Mutating a minibinder against tRNA_anti-like

The target is tRNA_anti-like from Pseudomonadaceae, possibly a single domain of the protein.

Target sequence: MLGFAWLGLTLALALVDTPDSVNSGSDGVRQEAQTQRSATREVEVLEASAAQLASAYDRNTVAADQKYKGKRLKVTGVVDSINTDLFGNPYITMRGGVNQFMEPQFKLSRQYSDYAARLAPGMRVTLICTGRGDVIKTPMSDNCVPAD

Starting binder: SNQREKELRQDIKDLRAGIKAYKEVLAKLLAKRAAIGDGDEDLKRTIHNTIVLIAENKRMIRKAKKELQ

A model of the two together, with the target as the first chain:
């Protein structure tokens, strides 16, 4: 029914706009977290499910970027597909998107091609990734490493 | 069944609409890169990701077409 927001013109407007997305406001957060810098990876690794990422970006991409973009995320979900992109990088999608076509995407470094080759749809996995915003509300993450 | 076939045909239509939307986004991103150069890492990643999503939709269309056969 309504998972077909592909027809919305609303997305074209937002994209033009942020050559200045300075690491999702990392400068301000940086000052407040100065004393926490030495423990940054432990403190800034946020737990999320694939469904939570998808819901957040569907609801408000600005708020979702403030929470997730540029952050290290420990994401758990069920593998839906395993692919190689046009640039030779393995990536997976996880179930729980707002519809079957807008599933969150997780790019692994090429060094994890063997890990990716062992995956199958239906497996539950945990990755630690960097959030990279969205394209038309589809959450994108990269620099993913296995954490299971 | 007739219901599954209708769902697959609708899925293909939706995926094609998505490709059209992603291509429009990509065109704007490429125009921005032409204007400001290759120094913006976020712009480069977004271009990369948009290309990946176009390819993903094409893959899903091929899968749906195979199932219709």
């Amino acid at each position: 029914m309504l998972g077909f927001a592909w027809l919305g013109l609303t997305l074209a407007l937002a994209l033009v706009d942020t050559p200045d997305s300075v690491n999702s406001g990392s400068d301000g957060v940086r000052q407040e977290a100065q004393t926490q810098r030495s423990a940054t990876r432990e403190v800034e690794v946020l737990e999320a499910s694939a469904a939570q990422l998808a819901s957040a970006y569907d609801r408000n991409t600005v708020a979702a970027d403030q929470k997730y973009k540029g952050k290290r995320l420990k994401v758990t979900g069920v593998v839906d597909s395993i692919n190689t992109d046009l640039f030779g990088n393995p990536y997976i999608t996880m179930r729980g998107g707002v519809n079957q076509f807008m599933e969150p995407q997780f790019k692994l470094s090429r060094q994890y091609s063997d890990y990716a080759a062992r995956l199958a749809p239906g497996m539950r996995v945990t990755l630690i990734c960097t959030g990279r915003g969205d394209v038309i509300k589809t959450p994108m993450s990269d620099n993913c490493v296995p954490a299971d | 069944s007739n219901q599954r076939e209708k769902e697959l045909r609708q899925d293909i239509k939706d995926l094609r609409a998505g490709i059209k939307a992603y291509k429009e986004v990509l065109a704007k991103l490429l125009a921005k890169r032409a204007a400001i150069g290759d120094g913006d890492e976020d712009l480069k990643r977004t271009i990369h990701n948009t290309i990946v999503l176009i390819a993903e939709n094409k893959r899903m269309i091929r899968k749906a077409k195979k199932e219709l056969q």

All structures and binding effects described here are computed, not measured.

Design 1 makes p.Arg59Tyr in helix 2 of the binder, and the predicted verdict is reduced binding. Arg59 hydrogen bonds to target Asn83, whereas the tyrosine finds no lasting partner and the binder docks differently. A rigid ring probably cannot match the reach of arginine's flexible chain. The starting binder remains the baseline, the best design so far.

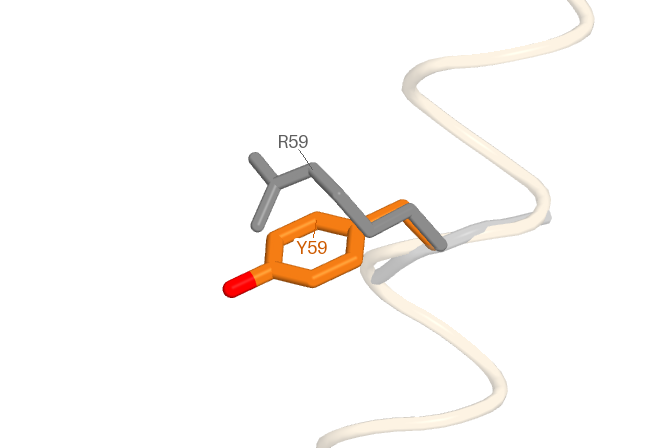
Close-up of p.Arg59Tyr with the old binder laid onto the new pose, the old side chain gray and the new one orange; target residues, otherwise blue, are too distant to draw. These views use one predicted model apiece and draw its polar contacts as dashes; the description keeps to bonds found in a majority of the models.

Introduced into the baseline, p.Arg45Gln/p.Leu53His (design 2) produces a large loss in predicted binding. On helix 2, Arg45 lies against the similarly charged target Arg132, and Leu53 nestles among target Gln105, Val135, Thr138 and Met140. The mutant cannot be placed reliably. A polar histidine may suit that largely hydrophobic patch poorly, but the two mutations are not tested separately.

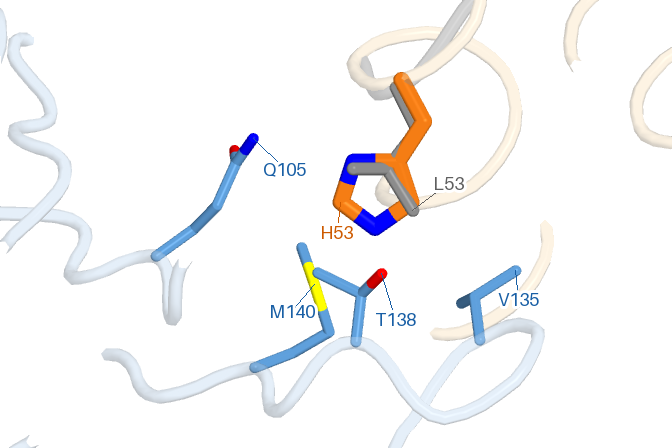
p.Leu53His, laid onto the baseline pose, with target Gln105, Val135, Thr138 and Met140.

In design 3, the model says p.His48Trp weakens the interface. His48, on helix 2, hydrogen bonds to target Asp85 and rests against target Phe87. Tryptophan keeps the aromatic contact but loses the hydrogen bond, and the binder shifts, perhaps to make room for the larger ring.

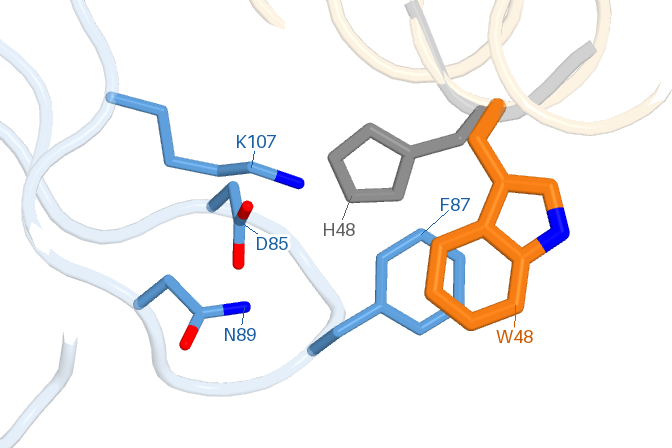
p.His48Trp beside target Asp85, Phe87, Asn89 and Lys107.

For design 4, carrying p.Asn57Ile, predicted association is strongly disfavored relative to the baseline. Asn57 on helix 2 has no persistent contact with the target, yet the isoleucine mutant has no dependable binding mode. The contacts do not explain this result.

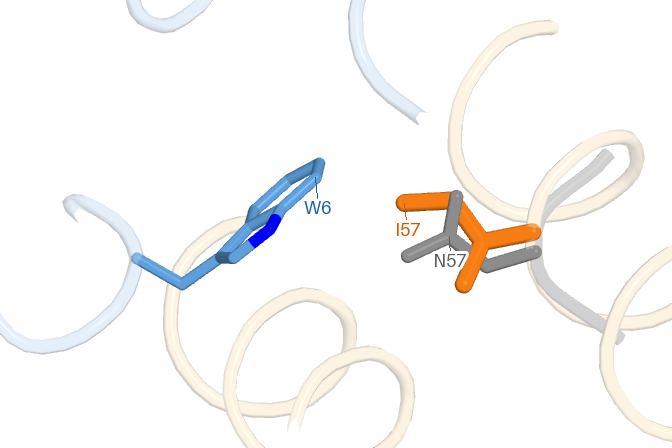
p.Asn57Ile, laid onto the baseline pose, with target Trp6.

The predicted effect of p.Leu15Ala/p.Lys28His/p.Lys32Thr, all in helix 1 of design 5, is reduced target engagement. Leu15 leans on target Phe101, a contact the short alanine loses, and the binder adopts another pose. Binder positions 28 and 32 make no stable contact before or after. Lost hydrophobic packing is a plausible cause, though the lysine replacements could also contribute.

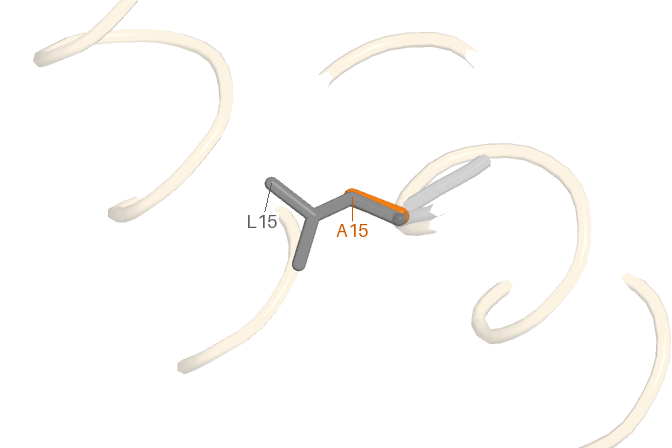
p.Leu15Ala with the old binder laid onto the new pose and no target residue near enough to draw.

The computed verdict on design 6, p.Asp11Trp/p.Met60Leu, is reduced binding. Asp11 on helix 1 hydrogen bonds to target Gln100 and touches target Phe101, while tryptophan only lies against Gln100. On helix 2, leucine loses the contact that Met60 makes with Phe101. Both helices give up interactions with the same target loop, so either mutation could be responsible.

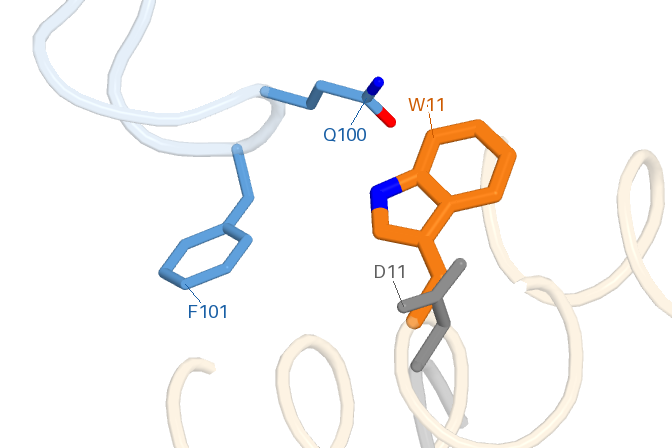
p.Asp11Trp beside target Gln100 and Phe101.

Introduced into the baseline, p.Asp14Ile/p.Glu56Gln (design 7) produces a gain in predicted binding. Asp14 on helix 1 only grazes target Phe101, whereas isoleucine settles against the ring. On helix 2, Gln56 keeps the glutamate's hydrogen bond to target Tyr91, and binder Arg59 now bonds to that tyrosine too. Added hydrophobic contact, removal of negative charge, or both may help. This design becomes the baseline.

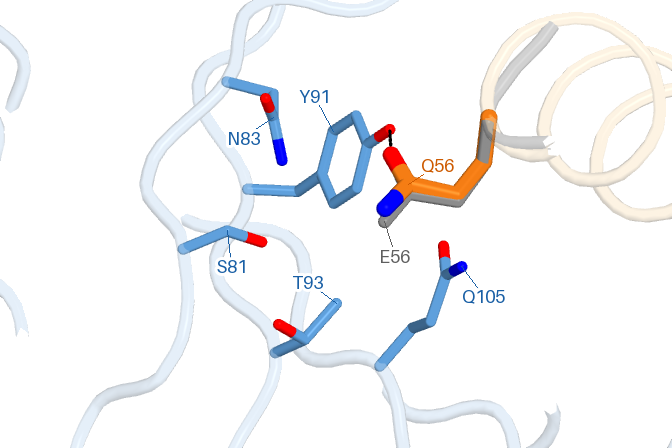
p.Glu56Gln among target Ser81, Asn83, Tyr91, Thr93 and Gln105.

For design 8, carrying p.Leu15Glu/p.Val52Asp, modelled association is strongly disfavored. Glu15 hardly reaches target Phe101, where leucine sat against the ring. Asp52 on helix 2 still meets target Asp85 and Tyr91, as valine did, but puts a negative charge beside that of Asp85. The binder shifts, its Asp11 and Met60 leave Phe101, and its Gln56 loses the bond to Tyr91. New contacts from binder Tyr22 to target Thr138 and binder Ile51 to target Leu86 do not compensate. Charge probably fits poorly at one or both sites.

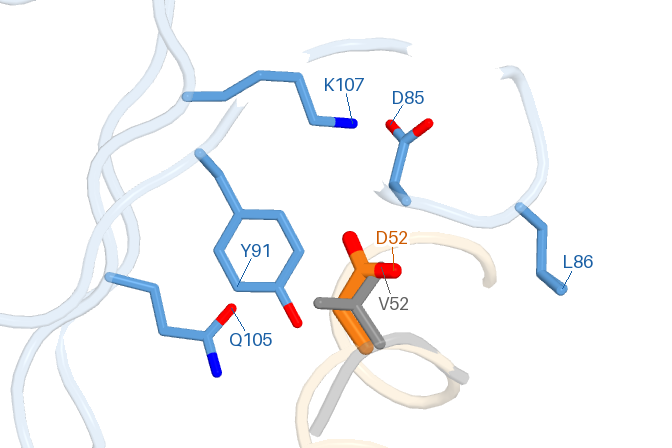
p.Val52Asp, with the old binder laid onto the new pose, near target Asp85, Leu86, Tyr91, Gln105 and Lys107.

In design 9, the model says p.Asp42Gln greatly weakens the interface. Asp42, early in helix 2, forms a salt bridge with target Lys69. Glutamine still touches the lysine but has no charge to pair with it. Because this is the only mutation, the result suggests that the charge matters much more than simple contact.

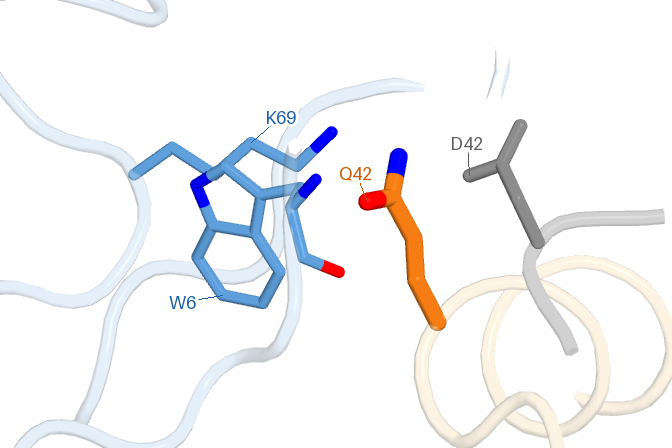
p.Asp42Gln with target Trp6 and Lys69.

The expected effect of p.Asp11Ala/p.Tyr22Leu/p.Val25Tyr, along helix 1 in design 10, is reduced target engagement. Ala11 retains the contact with target Phe101. Tyr22 spans target Val135 and Ile136, but leucine reaches only Ile136. Binder position 25 does the reverse, extending from Ile136 alone to both residues. The patch stays covered, so the contacts offer no clear reason for the loss.

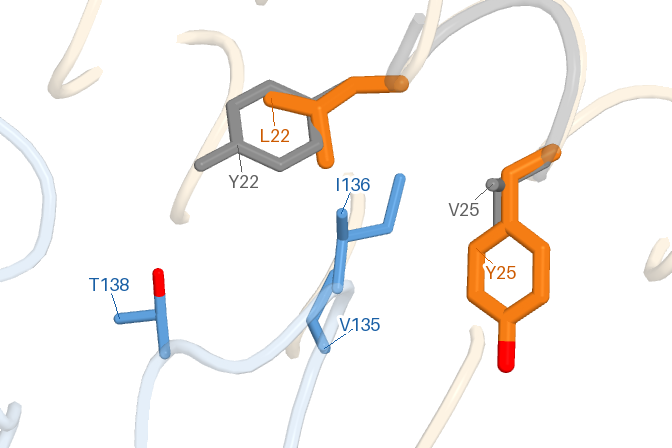
p.Tyr22Leu/p.Val25Tyr beside target Val135, Ile136 and Thr138.

The predicted verdict on design 11, p.Tyr22Met/p.Asp42Gln/p.Arg45Glu, is sharply reduced binding. In the baseline, Tyr22 covers target Val135 and Ile136, Asp42 pairs with target Lys69, and Arg45 adjoins target Arg132. A glutamate might be expected to attract Arg132, but no trustworthy pose emerges. Since p.Asp42Gln is very costly alone, it may account for the loss, which says little about the other two mutations.

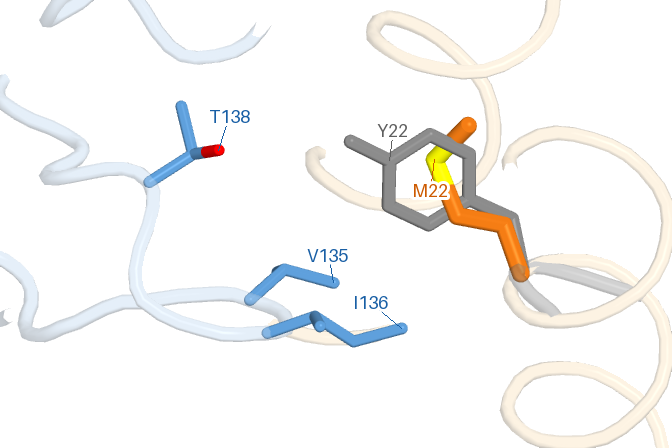
p.Tyr22Met, laid onto the baseline pose, with target Val135, Ile136 and Thr138.

Introduced into the baseline, p.Asn57His (design 12) produces a gain in computed binding. Where asparagine had no regular partner, histidine reaches target Phe101. Binder Gln56 also gains a hydrogen bond to target Gln105, while binder Arg59 and Met60 lose their packing against target Asn83 and Phe101, respectively. Given the result with isoleucine here, the benefit seems to come from a flat, polar ring and not from hydrophobicity alone. The mutation joins the baseline.

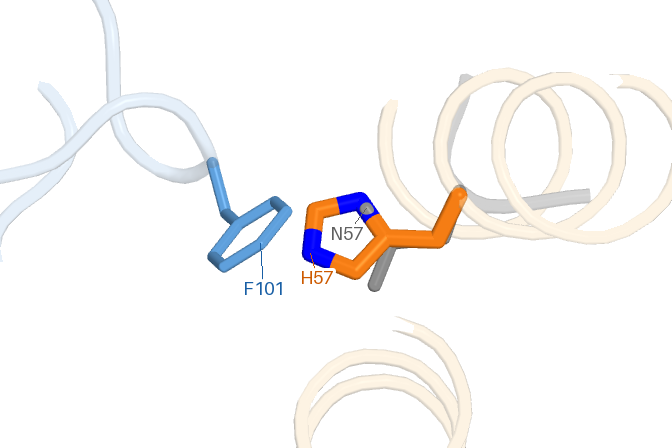
p.Asn57His beside target Phe101.

In design 13, the model says p.Ile14Asp/p.Tyr22Lys/p.Val25Tyr strengthens the interface. The restored Asp14 stays against target Phe101, so that contact does not require isoleucine. Lys22 only brushes target Ile136, while Tyr25, larger than the valine it replaces, covers target Val135 and Ile136 as Tyr22 did. Binder Asp11 regains its hydrogen bond to target Gln100, and binder Leu53 regains contact with target Gln105 and Thr138. Tyr25 also appears in design 10, which fares worse, so it cannot take the credit alone. All three mutations are carried forward.

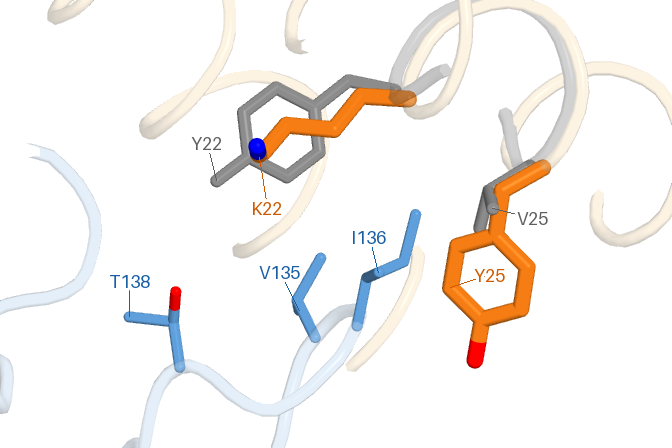
p.Tyr22Lys/p.Val25Tyr beside target Val135, Ile136 and Thr138.

For design 14, carrying p.Asp11Tyr/p.Leu53Trp, predicted association is strongly disfavored relative to the new baseline. The mutations remove the carboxylate that bonds to target Gln100 and put a bulky ring where leucine fits among target Gln105, Val135, Thr138 and Met140. Crowding is a reasonable guess, but the mutant's placement is too uncertain to show it, and neither mutation is isolated.

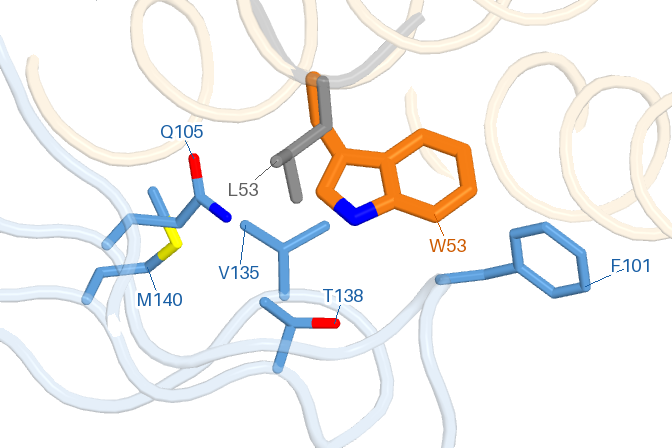
p.Leu53Trp, laid onto the baseline pose, with target Phe101, Gln105, Val135, Thr138 and Met140.

The modelled effect of p.His48Arg/p.Thr50Lys/p.Leu53Ile, all in helix 2 of design 15, is greatly reduced target engagement. In the baseline, His48 rests on target Phe87, Thr50 on target Val135, and Leu53 in the adjoining patch. The mutant yields no convincing docked structure. Long cationic side chains may be ill suited to these hydrophobic partners, and isoleucine, which branches nearer the backbone, may not reproduce leucine's fit.

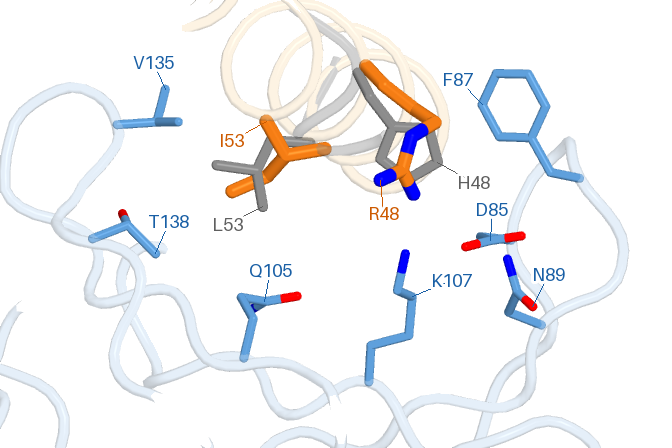
p.His48Arg/p.Leu53Ile, laid onto the baseline pose, with target residues including Asp85, Phe87, Gln105, Val135 and Thr138.

The computed verdict on design 16, p.Asp42Ile, is sharply reduced binding. Isoleucine loses the salt bridge to target Lys69 and keeps no consistent contact of its own. A new salt bridge between binder Arg45 and target Asp142 does not make up for it. Polar and hydrophobic neutral replacements both fare badly, which again points to the aspartate's charge.

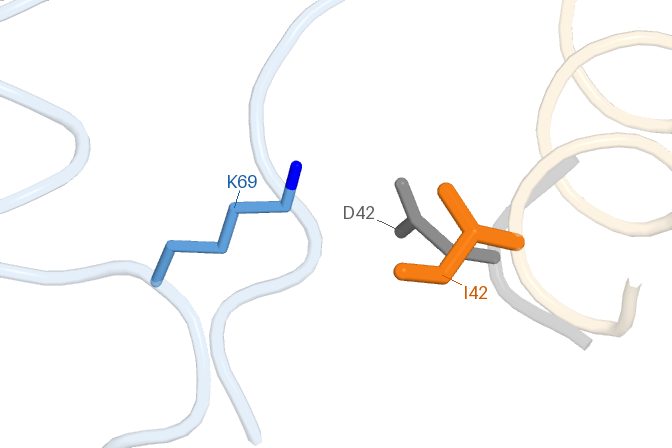
p.Asp42Ile with target Lys69.

The best binder overall is design 13, predicted to bind far better than the start and modelled with a confident interface. Its net mutations are p.Tyr22Lys/p.Val25Tyr/p.Glu56Gln/p.Asn57His, since position 14 returns to aspartate.

Final binder: SNQREKELRQDIKDLRAGIKAKKEYLAKLLAKRAAIGDGDEDLKRTIHNTIVLIAQHKRMIRKAKKELQ

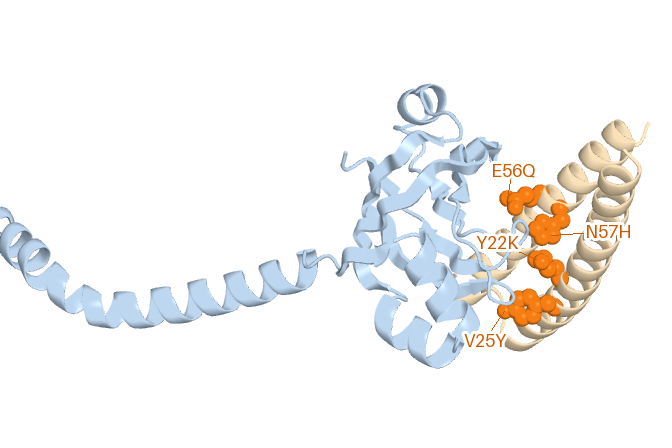
The whole final complex, with the target pale blue, the binder pale orange and the side chains that differ from the start as orange spheres.

The predictions favor a binder whose helix 2 carries most of the interface. The clearest preference is for a negative charge at position 42, facing target Lys69. Leucine is favored at 53, against target Gln105, Val135, Thr138 and Met140: every design that replaces it fares far worse, although each carries other mutations too. A small hydrophobic residue appears to suit position 52, beside target Asp85 and Tyr91, and histidine suits 48, on target Phe87. Further along, polar side chains are favored, with Gln56 hydrogen bonding to target Tyr91 and Gln105, Arg59 to Tyr91, and His57, in the final model, to the backbone of target Phe101.

On helix 1, the predictions favor covering the target's hydrophobic loop residues. Binder Asp11, Asp14 and Leu15 surround target Phe101, helped by Met60 from helix 2, and Asp11 also bonds to target Gln100. Every baseline has a tyrosine across target Val135 and Ile136, supplied from binder position 22 or 25.

The single mutations argue against neutral residues at binder position 42, large aromatics at 48 or 59, and isoleucine at 57. More tentatively, the combined mutations argue against shortening or charging Leu15, placing an acid at 52, adding a bulky ring at 11, or altering the shape or polarity of Leu53.